# Redesigning an antibody Fv against a bacterial S4 domain protein

The target is a bacterial RNA-binding S4 domain-containing protein: MMDIPIRDEVIRLGQFLKLANLIDSGSEAKAVIADGSVQVNGEVETRRGRQLRVDDVVTVGGQSARVIAE

The starting Fv, numbered sequentially along each chain, is: VH: QVQLVESGGGVVRPGRSLRLSCAASGFTLSKYDMNWVRQAPGKGLEWVAYIETSPSVVYYRDSVKGRFTISRDDSKNTLYLQMNSLRTEDTAVYYCARGLQLYYKGKPLLSGMDVWGLGTTVTVSS VL: DIVMTQSPLSLSVTPGEPASISCRSSQSLLAFNGFNFLDWYLQKPGHSPQLLIYLASNRASGVPDRFSGSGSGTEYTLKISRVEAEDVGVYYCMQSFLVKRTFGQGTKLEIK

All structures and effects described here come from computation, and none has been measured in an experiment.

1. Heavy Leu109Gln with light Lys100Tyr greatly reduces predicted binding. In the parent, here the starting Fv, Leu109 in CDR-H3 rests against target Gln63, and Lys100 in CDR-L3 forms a salt bridge with target Glu43. The variant cannot be placed reliably on the target. Losing either the hydrophobic contact or the charge pair could be responsible, and the parent stays.

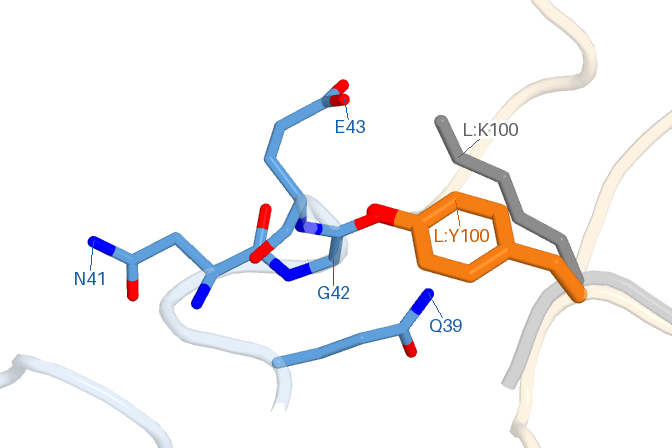
Light Lys100Tyr overlaid on the parent's pose near target Gln39 and Glu43, with the old side chain gray, the new one orange and target residues blue. Dashes in these pictures mark polar contacts in a single prediction; the text goes by what most predictions agree on, which may be fewer bonds.

2. Heavy Tyr59Leu, in CDR-H2, improves the modelled interface. The tyrosine lies against target loop residues Asn41 and Gly42, which the smaller leucine only grazes. Elsewhere, heavy Pro108 gains a backbone hydrogen bond to target Gln63, while heavy Pro55 leaves target Arg66 and the light Lys100 salt bridge is lost. The benefit may therefore come from a shift in how the Fv sits. This variant becomes the parent.

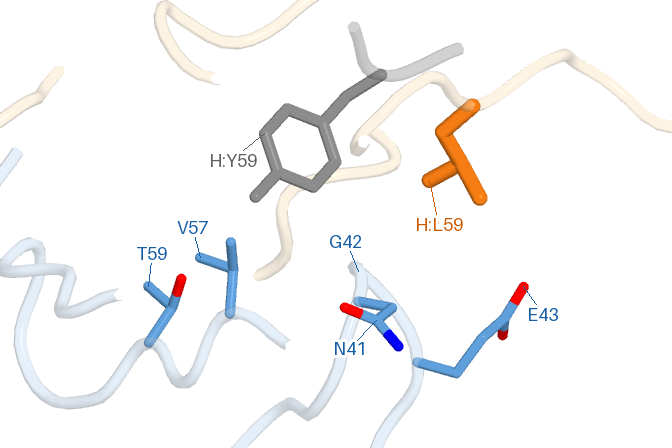
Heavy Tyr59Leu beside target Asn41, Gly42 and Glu43.

3. Heavy Pro108Thr, in CDR-H3, gives a far poorer predicted binder. The proline's backbone hydrogen-bonds to target Gln63, whereas with threonine no dependable binding mode emerges. Proline restricts backbone motion and may help hold the loop in this particular parent, which is kept.

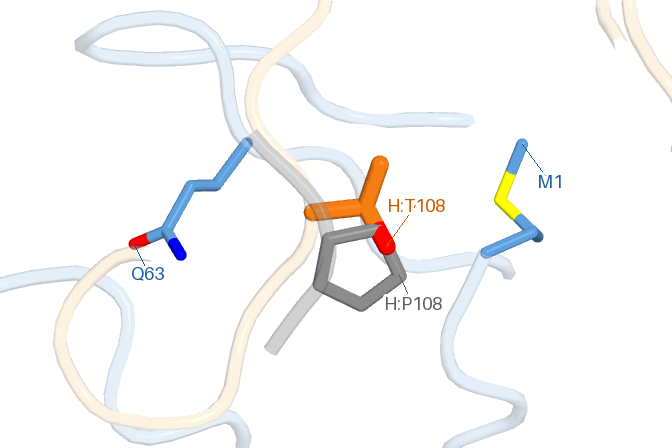
Heavy Pro108Thr overlaid on the parent's pose, with target Met1 and Gln63.

4. With light Phe37Gln, in CDR-L1, predicted binding is sharply reduced. The phenylalanine covers target Gly61 and Gly62, and without it the model finds no convincing complex. Glycines leave their backbone exposed, which probably suits a flat ring better than a flexible polar amide. Phe37 stays.

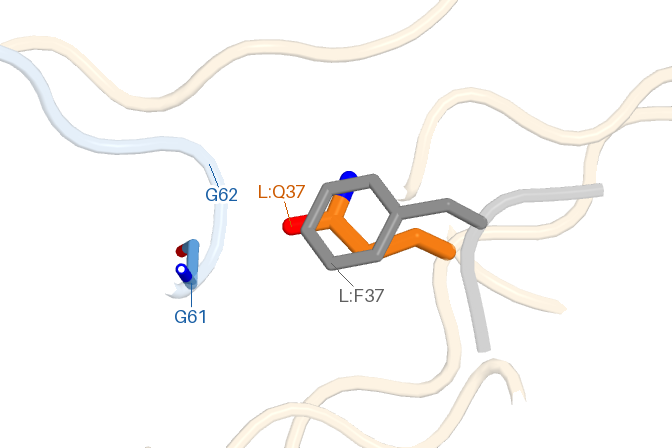
Light Phe37Gln next to target Gly61 and Gly62.

5. Light Phe32Met, also in CDR-L1, makes the modelled interface deteriorate badly. The parent's ring sits on a hydrophobic patch of target Ile23, Val32 and Val60, while the methionine merely brushes target Glu28. Hydrophobic character alone seems insufficient if the side chain does not settle on the patch. The replacement is dropped.

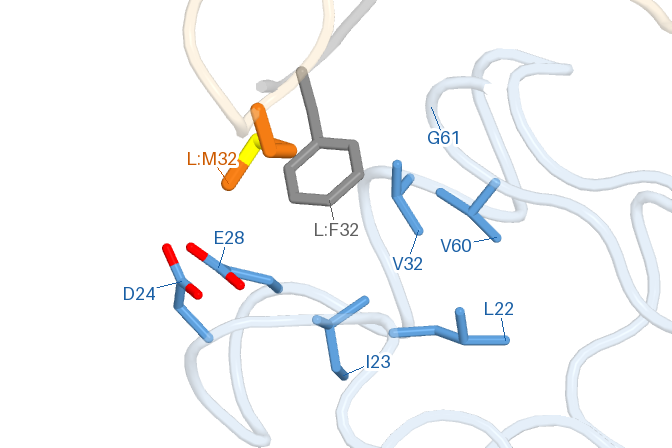
Light Phe32Met with target Ile23, Glu28, Val32 and Val60.

6. Heavy Leu110Asn combined with light Phe32Tyr is a much poorer predicted binder. In the parent, Leu110 in CDR-H3 makes a main-chain hydrogen bond with the backbone of target Gly62, and Phe32 occupies the hydrophobic patch. The variant's placement is too uncertain to assign contacts. Burying a tyrosine hydroxyl could be costly, but the two effects cannot be separated, and neither replacement is kept.

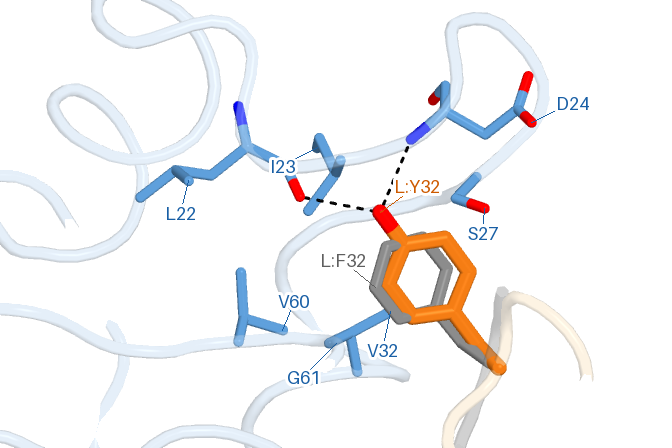
Light Phe32Tyr with target Ile23, Val32 and Val60.

7. Heavy Glu52Phe with light Phe97Lys improves predicted binding. Glu52 in CDR-H2 touches target Met1 and hydrogen-bonds to target Ser64; phenylalanine gives up that bond and lies across target Met1 and Val57, a plausible nonpolar match. In CDR-L3, Lys97 keeps the backbone hydrogen bond to target Gln39 but loses the ring's contact with target Ser37. Heavy Leu59 also settles onto target Gly42. Both replacements pass into the new parent, with their separate shares unknown.

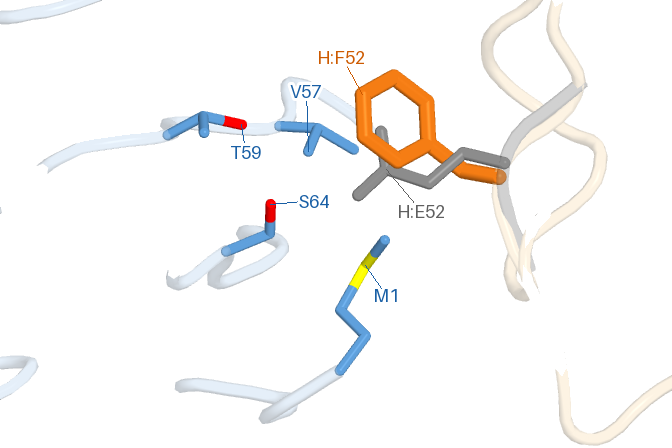
Heavy Glu52Phe among target Met1, Val57 and Ser64.

8. The reversion heavy Leu59Tyr leaves predicted binding essentially unchanged. Leucine touches target Gly42, and tyrosine reaches target Asn41 as well. However, heavy Phe52 slips off target Val57, heavy Ser54 loses its packing against target Arg66, and heavy Asp62 approaches the like-charged target Glu43. Gains and losses may cancel, and leucine's earlier advantage appears to depend on its surroundings. The parent retains Leu59.

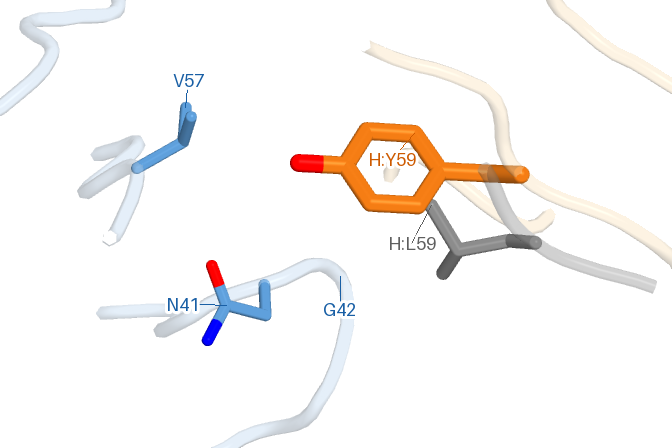
Heavy Leu59Tyr beside target Asn41, Gly42 and Val57.

9. Heavy Leu110Asn, now paired with light Phe32Leu, yields a better predicted binder. Asn110 preserves the main-chain bond with target Gly62, which needs no particular side chain. Leu32 stays on target Val32 and exchanges target Val60 for Ser37. The gain comes despite heavy Lys107 losing hydrogen bonds to the backbone of target Ala20 and Asn21, and the contacts do not clearly explain it. Asn110 is evidently acceptable here, so the loss in variant 6 may reflect Tyr32 or the earlier background. Both replacements are carried forward.

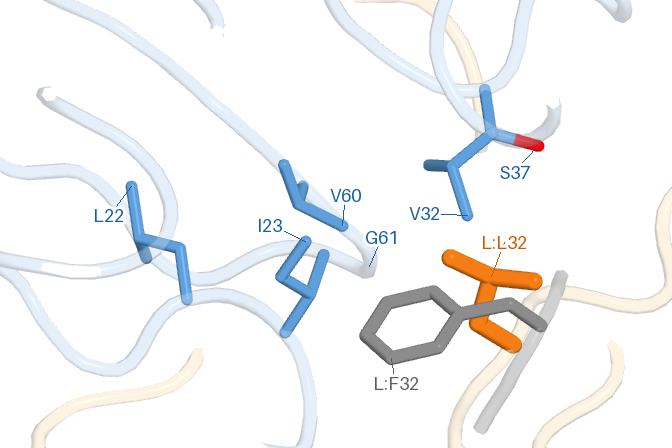
Light Phe32Leu with target Val32, Ser37 and Val60.

10. Heavy Ser54Ala with light Leu32Trp makes no appreciable difference to predicted binding. In CDR-H2, alanine loses the serine's hydrogen bond to target Arg66, though it touches both that residue and target Met1. Tryptophan keeps the contact with target Val32, adds Ala31 and hydrogen-bonds to Ser37. There is thus room for a large ring, whose contacts might offset the missing hydroxyl. The parent stands.

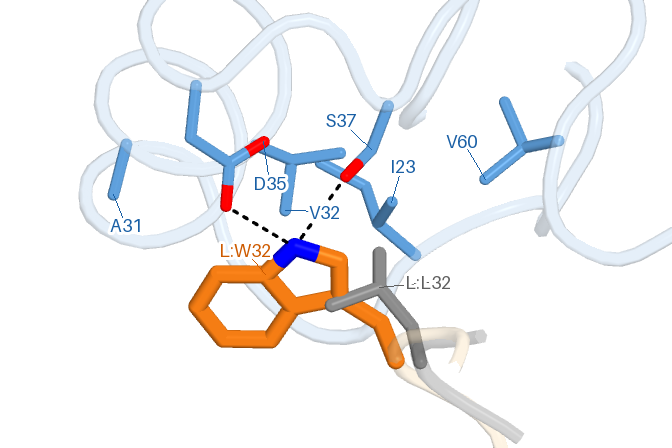
Light Leu32Trp with target Ala31, Val32 and Ser37.

11. Predicted binding is reduced by heavy Pro108Tyr together with light Lys97Ser. Ser97 keeps the backbone bond to target Gln39, but Tyr108 loses the one to target Gln63 and only skims the surface. Heavy Tyr104, Lys107 and Leu109 also lose contacts with Gln63. This suggests a disturbed CDR-H3, although the serine may contribute, and both replacements are discarded.

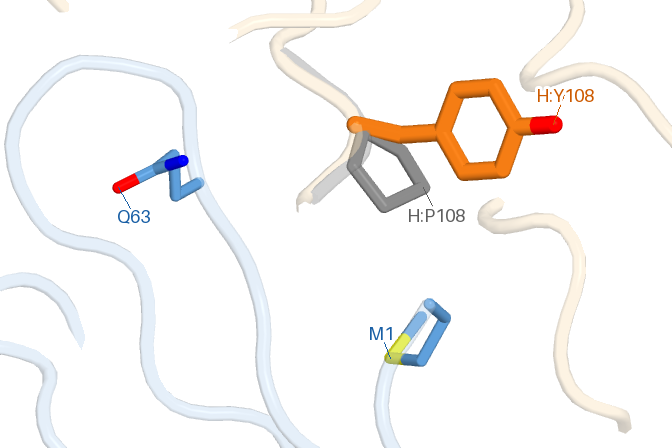
Heavy Pro108Tyr near target Met1 and Gln63.

12. Heavy Pro108Thr, tried on the present parent, leaves predicted binding about the same. The proline's backbone bond to target Gln63 disappears, as does the packing of heavy Tyr104 there, but heavy Lys107 regains its bonds to the backbone of target Ala20 and Asn21. The contrast with variant 3 suggests that the intervening replacements make the interface less dependent on proline. With no gain, Pro108 remains.

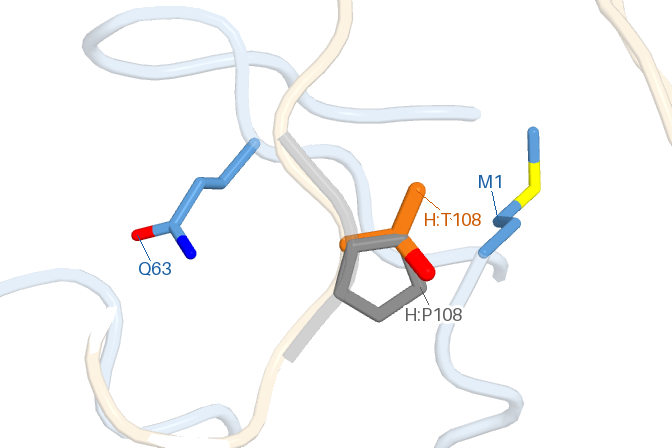
Heavy Pro108Thr near target Met1 and Gln63.

13. With heavy Leu59Val and light Val99Ile, the modelled interface improves. Val59 keeps leucine's contact with target Gly42 but no longer touches target Glu43. Ile99 in CDR-L3, like the valine before it, rests on Gly42 and makes a backbone bond to target Gln39. Light Lys100 recovers its salt bridge with Glu43, perhaps because the shorter Val59 leaves room, and heavy Ser56 meets target Asp55. The pair is adopted into the parent.

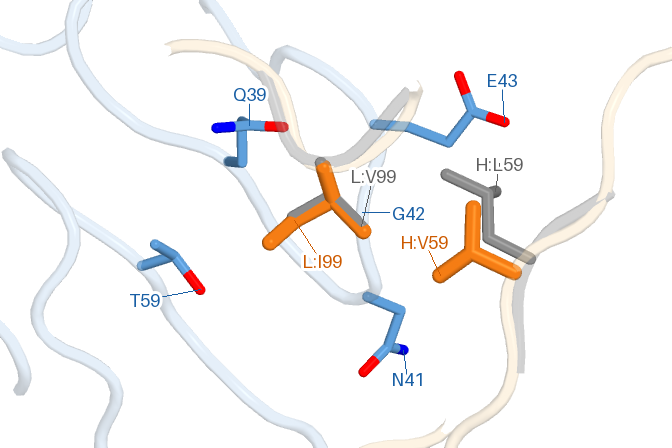
Light Val99Ile and heavy Leu59Val around target Gln39, Gly42 and Glu43.

14. Heavy Phe52Asp with light Lys97Phe strongly reduces predicted binding. The short, charged aspartate abandons target Val57 and scarcely reaches target Met1, while heavy Ser54 and Ser56 come away from target Arg66 and Asp55. Phe97 touches target Ser37 but lacks the backbone bond to target Gln39. A new salt bridge from heavy Lys65 to target Glu43 does not compensate. Either replacement could contribute, and the parent is retained.

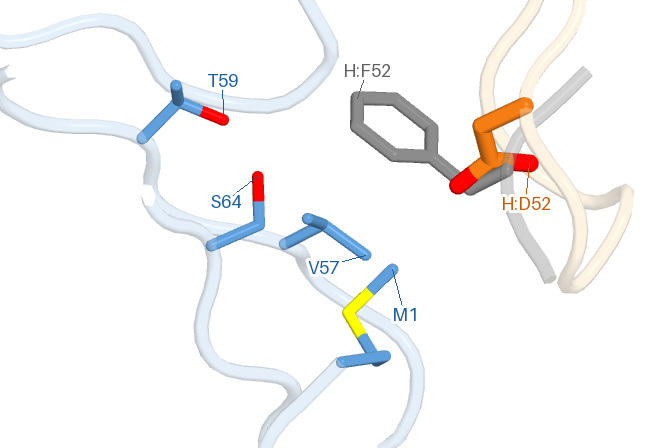
Heavy Phe52Asp among target Met1, Val57 and Ser64.

15. Heavy Phe52Met plus heavy Val57Leu is a poorer predicted binder. Methionine still covers target Met1 and Val57 and adds Ser64, and leucine keeps valine's contacts with target Asn41 and Val57. The losses fall on their neighbours, as heavy Ser54, Ser56 and Val59 stop packing against target Arg66, Asp55 and Gly42. The new side chains may seat CDR-H2 less snugly, and neither is kept.

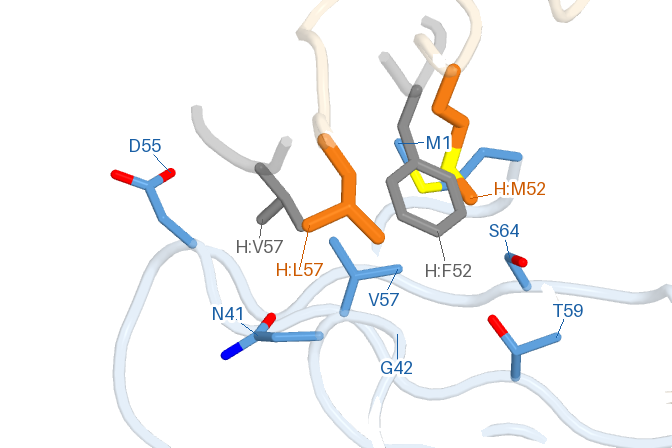
Heavy Phe52Met and heavy Val57Leu with target Met1, Asn41, Val57 and Ser64.

16. With heavy Phe52Asn and heavy Leu109Ile, the modelled interface deteriorates. Isoleucine contacts target Gly62 and Gln63 as leucine does, but asparagine loses target Val57 and makes only glancing contact with target Met1. Heavy Ser54 and Ser56 again lose their partners. The resemblance to variant 14 points to the missing ring more than to charge, though neither variant isolates it. The parent stays.

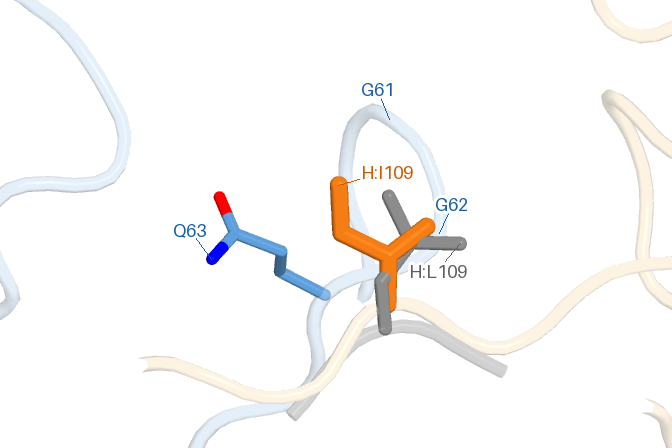
Heavy Leu109Ile beside target Gly61, Gly62 and Gln63.

The best design is variant 13, a far better predicted binder than the starting Fv, with a confidently modelled interface. It carries heavy Glu52Phe, Tyr59Val and Leu110Asn, and light Phe32Leu, Phe97Lys and Val99Ile: VH: QVQLVESGGGVVRPGRSLRLSCAASGFTLSKYDMNWVRQAPGKGLEWVAYIFTSPSVVVYRDSVKGRFTISRDDSKNTLYLQMNSLRTEDTAVYYCARGLQLYYKGKPLNSGMDVWGLGTTVTVSS VL: DIVMTQSPLSLSVTPGEPASISCRSSQSLLALNGFNFLDWYLQKPGHSPQLLIYLASNRASGVPDRFSGSGSGTEYTLKISRVEAEDVGVYYCMQSKLIKRTFGQGTKLEIK

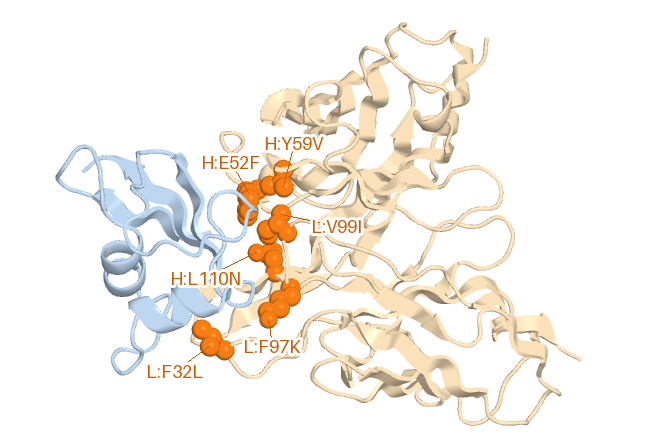
The whole final complex, with the target pale blue, the Fv pale orange and side chains that differ from the start as orange spheres.

For this target, the predictions favor a binder that closely follows target Gly61 to Gln63. An aromatic ring at light 37 covers the glycines, while CDR-H3 supplies backbone hydrogen bonds and an aliphatic contact from heavy 109. Heavy 110 bonds through its main chain with either leucine or asparagine, and proline is the safest choice at heavy 108.

In CDR-H2, they favor phenylalanine at heavy 52 over target Met1 and Val57, compact aliphatic residues at heavy 57 and 59, and a small residue at heavy 54 beside target Arg66. Light 32 is best served by a hydrophobic side chain that reaches target Val32, as leucine does. CDR-L3 contributes backbone bonds from light 97 and 99 to target Gln39, and a positive charge at light 100 facing target Glu43.

The clearest things to avoid are glutamine at light 37 and methionine at light 32. On the weaker evidence of paired replacements, the predictions also disfavor short polar residues at heavy 52, glutamine at heavy 109, and tyrosine at heavy 108, light 32 or light 100.